# A nanobody at the active-site face of thioredoxin

The surface this binder covers is built mostly from loops, with an exposed tryptophan beside the active-site cysteines and a phenylalanine and acidic side chains nearby. It belongs to a thioredoxin from unclassified Gammaproteobacteria. All structures and effects on binding described here are computed, not measured.

Target sequence: MNGKKISLCTVLLVMLSCSQGDIDLHDTRSISSESLKGHWVIVNYWADWCPPCLKEIPELAKFSNLNPDIKVFGFNFDRLEGEELEEQLDRFGHTYPSLLTHPKTIWGIETPQSLPATFFINPNGEVVFASKRPIDATAIEEILSSLQ

Starting nanobody: QVQLQESGGGLVQAGGSLRLSCAASGSTFSLIYVGWYRQAPGKEREFVAGISRYGSAIYADSVKGRFTISRDNAKNTVYLQMNSLKPEDTAVYYCAVLDPNAASFSLQAPDEYGYWGQGTQVTVSS

Predicted complex (target, then binder):
Amino acid sequence: MNGKKISLCTVLLVMLSCSQGDIDLHDTRSISSESLKGHWVIVNYWADWCPPCLKEIPELAKFSNLNPDIKVFGFNFDRLEGEELEEQLDRFGHTYPSLLTHPKTIWGIETPQSLPATFFINPNGEVVFASKRPIDATAIEEILSSLQ
Amino acid sequence: QVQLQESGGGLVQAGGSLRLSCAASGSTFSLIYVGWYRQAPGKEREFVAGISRYGSAIYADSVKGRFTISRDNAKNTVYLQMNSLKPEDTAVYYCAVLDPNAASFSLQAPDEYGYWGQGTQVTVSS
Repeated sequence: MNGKKISLCTVLLVMLSCSQGDIDLHDTRSISSESLKGHWVIVNYWADWCPPCLKEIPELAKFSNLNPDIKVFGFNFDRLEGEELEEQLDRFGHTYPSLLTHPKTIWGIETPQSLPATFFINPNGEVVFASKRPIDATAIEEILSSLQ
Repeated sequence: QVQLQESGGGLVQAGGSLRLSCAASGSTFSLIYVGWYRQAPGKEREFVAGISRYGSAIYADSVKGRFTISRDNAKNTVYLQMNSLKPEDTAVYYCAVLDPNAASFSLQAPDEYGYWGQGTQVTVSS
């Protein structure tokens, strides 16, 4: 089995990088956590049964569009995938990437006990702040400013 | 108007098992997020486990690995399977449904739950 994974990795890496991504996204892309270094990362937990979460999504989309150097990700609390997740992303205007890989695996984030929850990861890959209250684009800017 | 009824409590020896049920009646309202709480004499009500309509579960540290929450949406019922029971698990167990209009969605705060059952007694003898 290891040889087959090496062969698949070799085929995929011919063009650029030998590293396989440790982060799977909803749209079948994989990225590496190492590629996130040097960037602020924002991870937002949400669910369709959480009305304050749904109000955040357009604000996060606006922030992400205006700040392409900051990496904004959603993470569905129910771990939805495939068509069910895609339908909800479309319905709620979730235009930034959605993580399939669990944030605990990437950053050591424990599952939050309230929603919404938004985690701020600095360019060194460290979780430096968590908001347990609904946020908007202005609040995100203020939080990032205070953390720099 | 949703009415919740717990059942399945009783007396059991330490190490034993019980399965609690929480059935909704009075309307076909969806159980969007259901929490189980317990209250021992002289103590405040504490969170035990919760489950979303999609089956995502969280557990209090004191019950992880011993209790399993599950749901049957067709029957509008949530279950709490309690294994390896300890005398410290003795309490009245309540189910509750998260208030969809809560200003904060703290899943472990009893103030966020809008509908509560009457409770079922669980007694674990040593």

Numbering runs sequentially along each chain and follows no antibody scheme. At the start, all three binding loops (CDRs) meet target Trp49. CDR2 also covers target Asp48, Phe77 and Asp78, while CDR3 pairs with the backbone of target Gln113 and Leu115. Each variant is made from, and compared with, the working design, the best so far.

## The CDR2 edge and the CDR3 backbone pairing

The first variant has asparagine in place of Ser56 and leucine in place of Ser106. Ser56 lies against target Phe77 and hydrogen-bonds to Asp78, while Ser106 only grazes the target. The variant ranks lower. Asn56 bonds to the backbone of target Phe77 instead, and binder Leu107 leaves that residue. The short hydroxyl may be the better partner for the carboxylate.

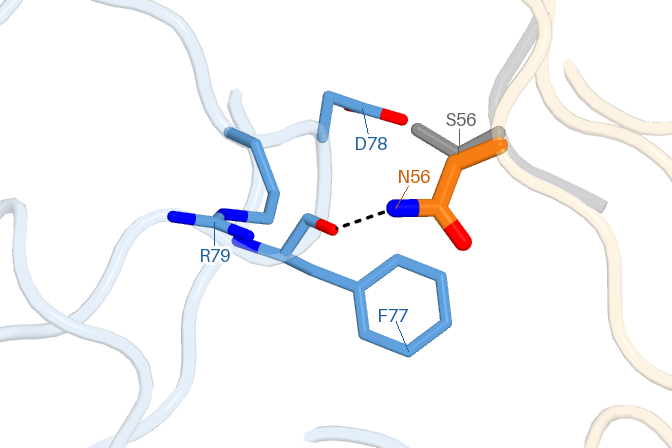
Asparagine in place of Ser56, with the old side chain gray, the new one orange, and target Phe77, Asp78 and Arg79 blue. The close-ups each come from a single predicted structure, whose polar contacts are dashed; a bond that most other predictions lack is treated as absent in the text.

Next come arginine in place of Ser52, which touches target Trp49 and bonds to Asp78, and tyrosine in place of Gln108, which bonds to target Gln113. Predicted binding is far worse. No reliable pose emerges, so crowding by the long arginine is only a conjecture.

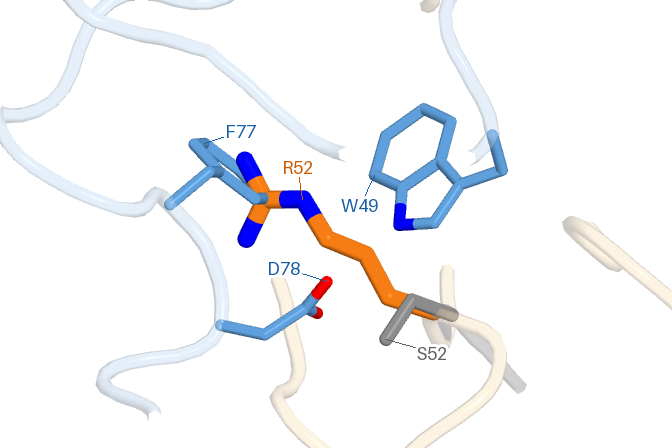
Arginine in place of Ser52, laid onto the earlier pose beside target Trp49, Phe77 and Asp78.

Phenylalanine in place of Tyr33 accompanies arginine in place of Tyr54. Both tyrosines touch target Trp49, and Tyr54 also hydrogen-bonds to target Asp48 and Gln88. This is a much poorer predicted binder. Phe33 keeps its contact, whereas Arg54 gives up those three partners and forms a salt bridge with target Glu84, apparently a poor exchange.

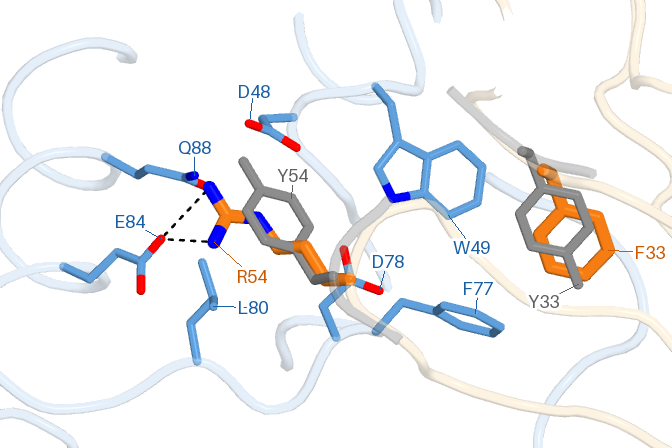
Arginine in place of Tyr54 and phenylalanine in place of Tyr33, near target Asp48, Trp49, Glu84 and Gln88.

Another variant puts glutamate in place of Leu107 and asparagine in place of Gln108. Both old residues meet target Gln113, and the leucine also rests on target Trp49 and Phe77. It ranks far lower. Its placement is uncertain, but a carboxylate plausibly suits those aromatic rings poorly.

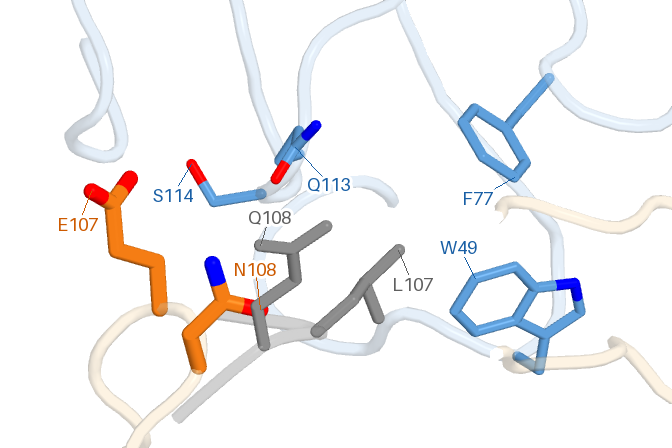
Glutamate in place of Leu107 and asparagine in place of Gln108, laid onto the earlier pose near target Trp49, Phe77 and Gln113.

Phenylalanine in place of Leu107 alters the same contact with the rings, together with aspartate in place of the loosely engaged Ser106. The variant is predicted to bind better and becomes the working design. Phe107 keeps the leucine's partners and adds target Ser114 and Leu115. Asp106 settles against target Ser114, and binder Arg53 reaches target Trp49. The ring probably fills the site more fully, although either replacement could contribute.

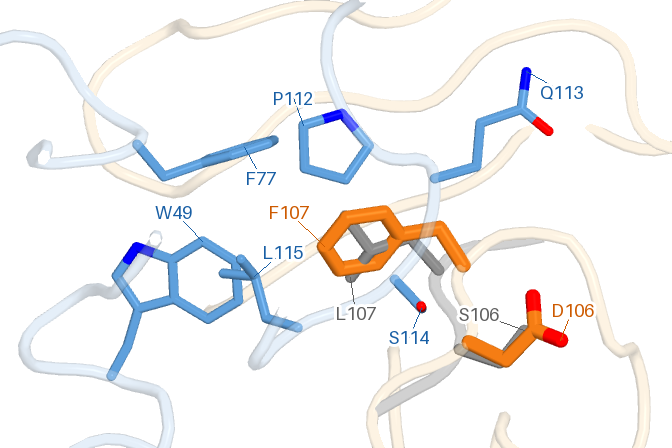
Phenylalanine in place of Leu107 and aspartate in place of Ser106, with target Trp49, Phe77 and Pro112 through Leu115.

## The flanks of target Trp49

Arginine in place of Ile32, which leans on target Trp49, is paired with glycine in place of Ala103, which brushes target Pro52. The pair ranks lower. Arg32 finds no lasting partner and Gly103 only skims the surface, so lost packing or a more flexible CDR3 could be responsible.

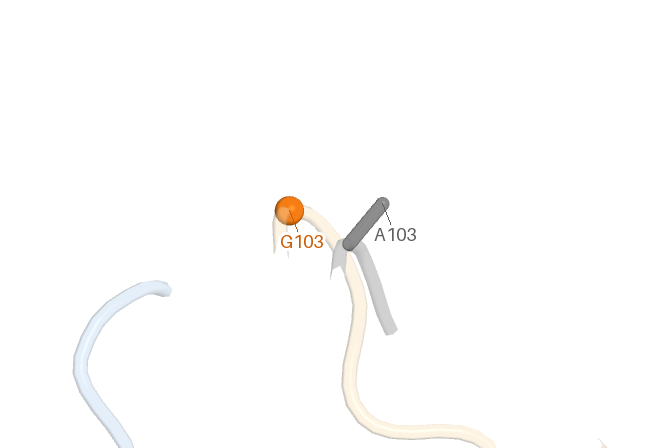
Glycine in place of Ala103, with no target residue near enough to draw.

Leucine in place of Ile32 and phenylalanine in place of Arg53 change two neighbours of target Trp49. The result is predicted to bind much worse. Neither new residue holds a contact, and binder Gln108 loses its packing against target Gln113. Hydrophobicity alone seems insufficient here.

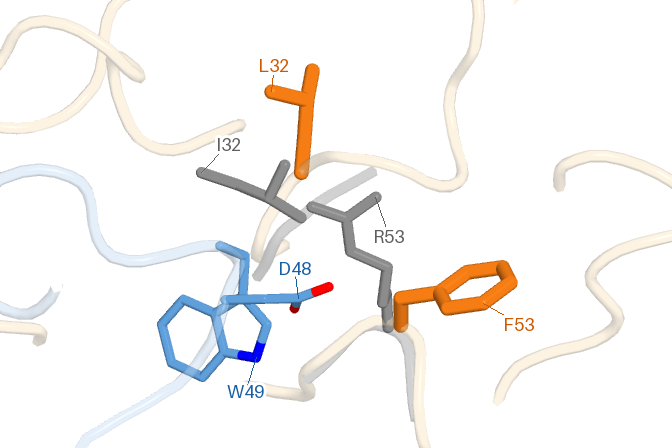
Phenylalanine in place of Arg53 and leucine in place of Ile32, beside target Asp48 and Trp49.

Within CDR2, isoleucine in place of Tyr54 and arginine in place of Ser56 change the hydrogen-bond partners of target Asp48 and Asp78, respectively. This variant ranks far lower. There is no dependable structure to interpret, though removing both hydroxyls is a plausible cause.

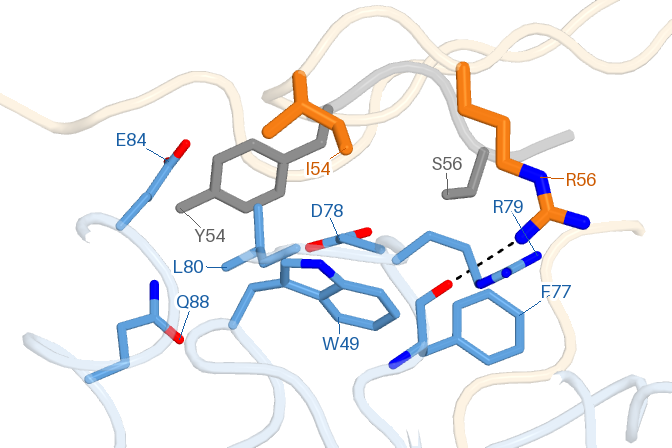
Isoleucine in place of Tyr54 and arginine in place of Ser56, near target Trp49, Phe77, Asp78 and Leu80.

## The aromatic contacts and their neighbours

Tyrosine in place of Ser104 comes with tryptophan in place of Phe105. The serine scarcely meets target Leu115, while the phenylalanine covers target Trp49 through Pro52 as well as Leu115. The variant is a poorer predicted binder. Tyr104 gains target Arg133 and Pro134, but Trp105, though keeping its backbone bond, no longer packs against target Pro52 or Leu115. The larger ring may fit less closely.

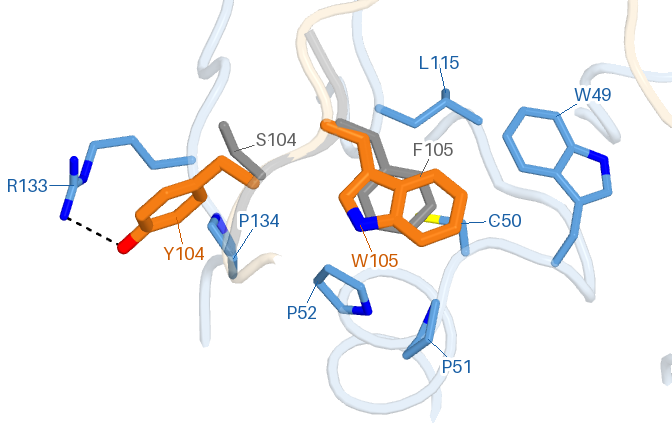
Tryptophan in place of Phe105 and tyrosine in place of Ser104, with target Trp49 through Pro52, Leu115, Arg133 and Pro134.

The next variant has tyrosine in place of both Phe107, which spans target Trp49, Phe77 and Gln113 through Leu115, and Gln108, which meets target Gln113. It ranks lower. Both hydrogen bonds to Gln113 disappear, and Tyr107 bonds to the backbone of target Pro112 while leaving Trp49 and Leu115. Accommodating the hydroxyl may displace the ring.

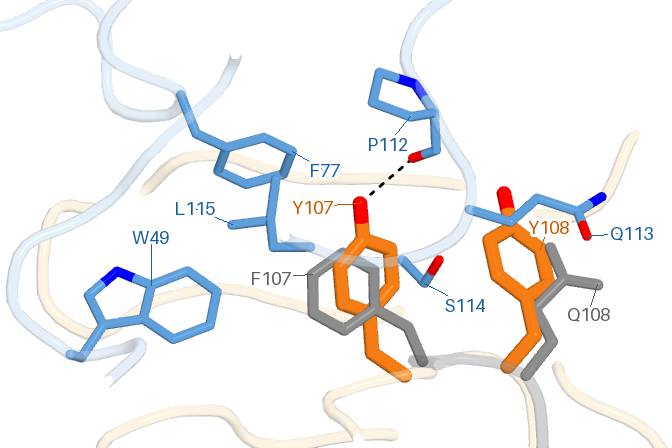
Tyrosine in place of Phe107 and Gln108, near target Trp49, Phe77, Pro112 and Gln113.

Tryptophan in place of Tyr33, which touches target Trp49, is combined with serine in place of Glu112, which has no stable target contact. This variant ranks higher, and both replacements are carried forward. Trp33 spans target Trp49 and Phe77, while Ser112 remains unengaged. Broader aromatic packing is the likelier explanation, but the lost charge may also matter.

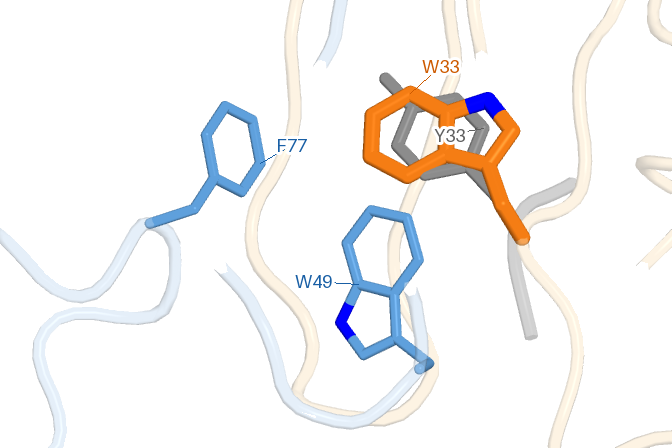
Tryptophan in place of Tyr33, with target Trp49 and Phe77.

Asparagine in place of Ser56, the partner of target Asp78, now returns with glycine in place of Asp106, which rests on target Ser114. Predicted binding is much worse. Asn56 again bonds to the backbone of target Phe77, Gly106 makes only glancing contact, and binder Arg53 leaves target Trp49. Both asparagine variants lose the bond to Asp78, which suggests that it matters, though neither isolates it.

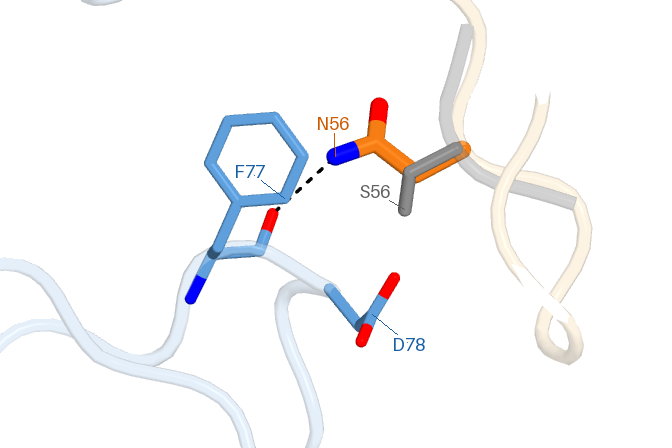
Asparagine in place of Ser56, beside target Phe77 and Asp78.

Phenylalanine in place of Tyr54 joins threonine in place of Phe105. The tyrosine bonds to target Asp48 and Gln88, and the old phenylalanine covers target Trp49 through Pro52. The combination ranks far lower. Phe54 retains only target Asp78 and Leu80, and Thr105 only target Leu115, so two parts of the interface are probably weakened at once.

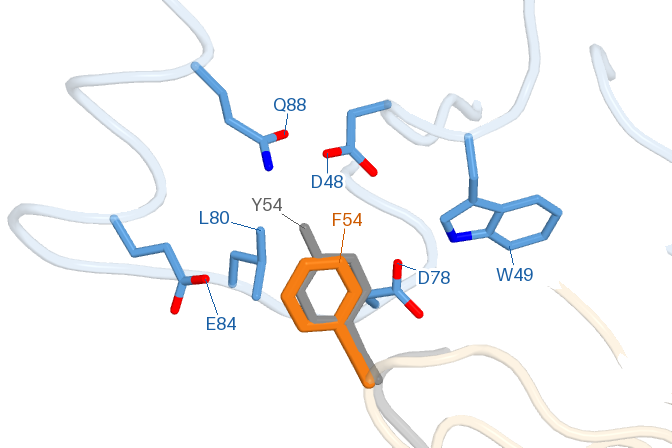
Phenylalanine in place of Tyr54, near target Asp48, Trp49, Asp78, Leu80 and Gln88.

Phenylalanine in place of Tyr54 is then paired with serine in place of Asp106, the neighbour of target Ser114. This is a poorer predicted binder than the working design. Phe54 preserves the tyrosine's packing without its hydrogen bonds, and Ser106 touches only lightly. The hydroxyl appears useful, although the aspartate's loss may share the cost.

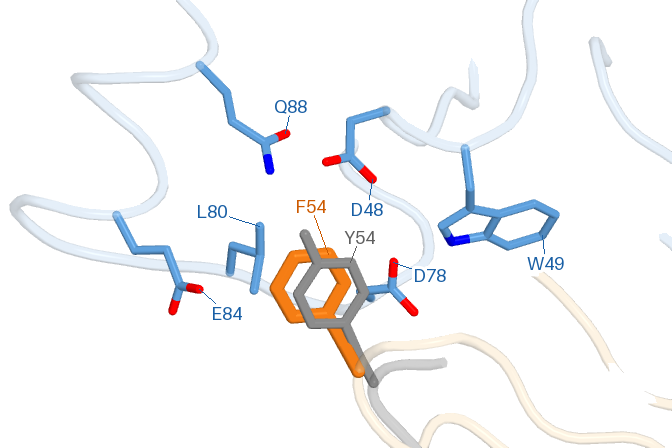
Phenylalanine in place of Tyr54, among target Asp48, Trp49, Asp78 and Gln88.

## The rim of the interface

Glycine in place of Ile32 and leucine in place of Ala102 change residues that have no persistent target contact in the working design. The variant is predicted to bind better and is kept. Gly32 just brushes target Trp49, and Leu102 target Pro52. Binder Ala103 gains target Pro134, while binder Arg53 and Phe105 lose their packing on target Trp49, as Ser56 does on target Asp78. These mixed shifts do not clearly explain the gain.

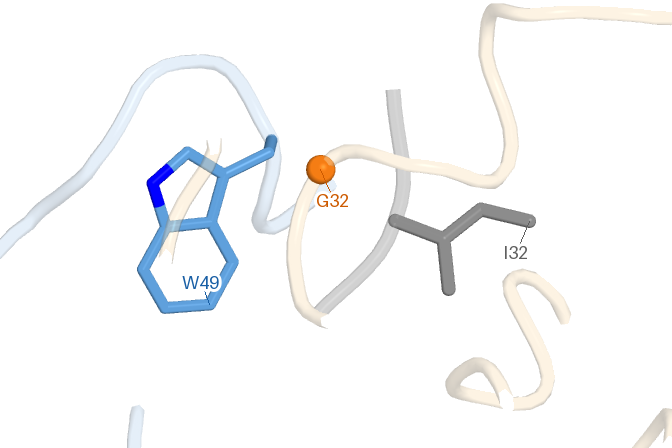
Glycine in place of Ile32, beside target Trp49.

Phenylalanine in place of Gly32, at the edge of target Trp49, comes with leucine in place of Arg53, which now forms a salt bridge with target Asp48. The variant ranks lower. Phe32 packs against the tryptophan, but Leu53 has no steady partner and binder Ala103 leaves target Pro134. The new packing probably fails to offset these losses.

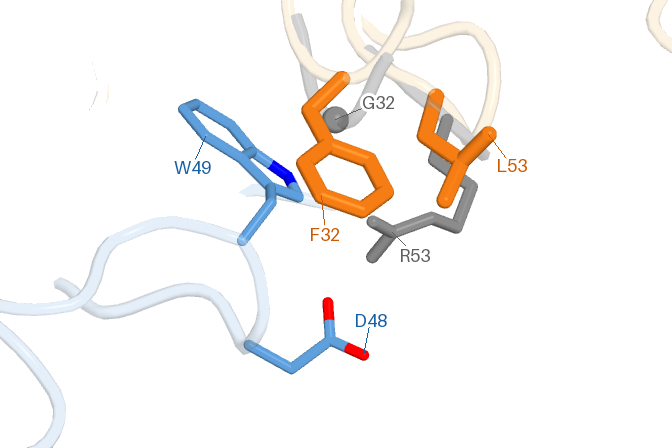
Leucine in place of Arg53 and phenylalanine in place of Gly32, with target Asp48 and Trp49.

## The interface as a whole

The best design carries Gly32, Trp33, Leu102, Asp106, Phe107 and Ser112. It ranks far higher than the starting nanobody, and its interface is predicted with confidence.

Final sequence: QVQLQESGGGLVQAGGSLRLSCAASGSTFSLGWVGWYRQAPGKEREFVAGISRYGSAIYADSVKGRFTISRDNAKNTVYLQMNSLKPEDTAVYYCAVLDPNLASFDFQAPDSYGYWGQGTQVTVSS

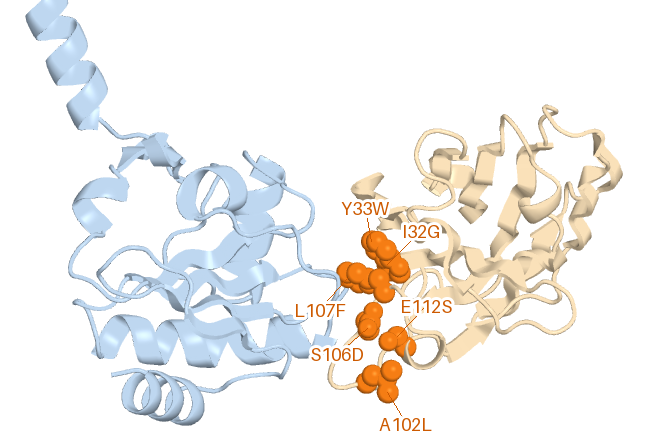
The final complex, with the target pale blue, the binder pale orange and side chains that differ from the start as orange spheres.

The predictions favor aromatic side chains at the center: binder Trp33 and Phe107 against target Trp49 and Phe77, and binder Phe105 over target Cys50, Pro51 and Pro52. Binder Leu98 adds packing on the tryptophan, and the backbones of Phe105 and Phe107 pair with target Leu115 and Gln113.

Around this core they favor specific polar partners. These are small hydroxyls at binder positions 52 and 56 for target Asp78, Tyr54 for target Asp48 and Gln88, Arg53 for target Asp48, and Gln108 for target Gln113. Binder Asp106 and Gly32 also belong to favored combinations.

They disfavor variants with longer side chains in place of the CDR2 serines, hydrophobic residues at binder position 53, loss of the Tyr54 hydroxyl, polar groups at 107, or a larger or much smaller residue at 105. Because every replacement is made as part of a pair, these preferences at single positions remain inferences.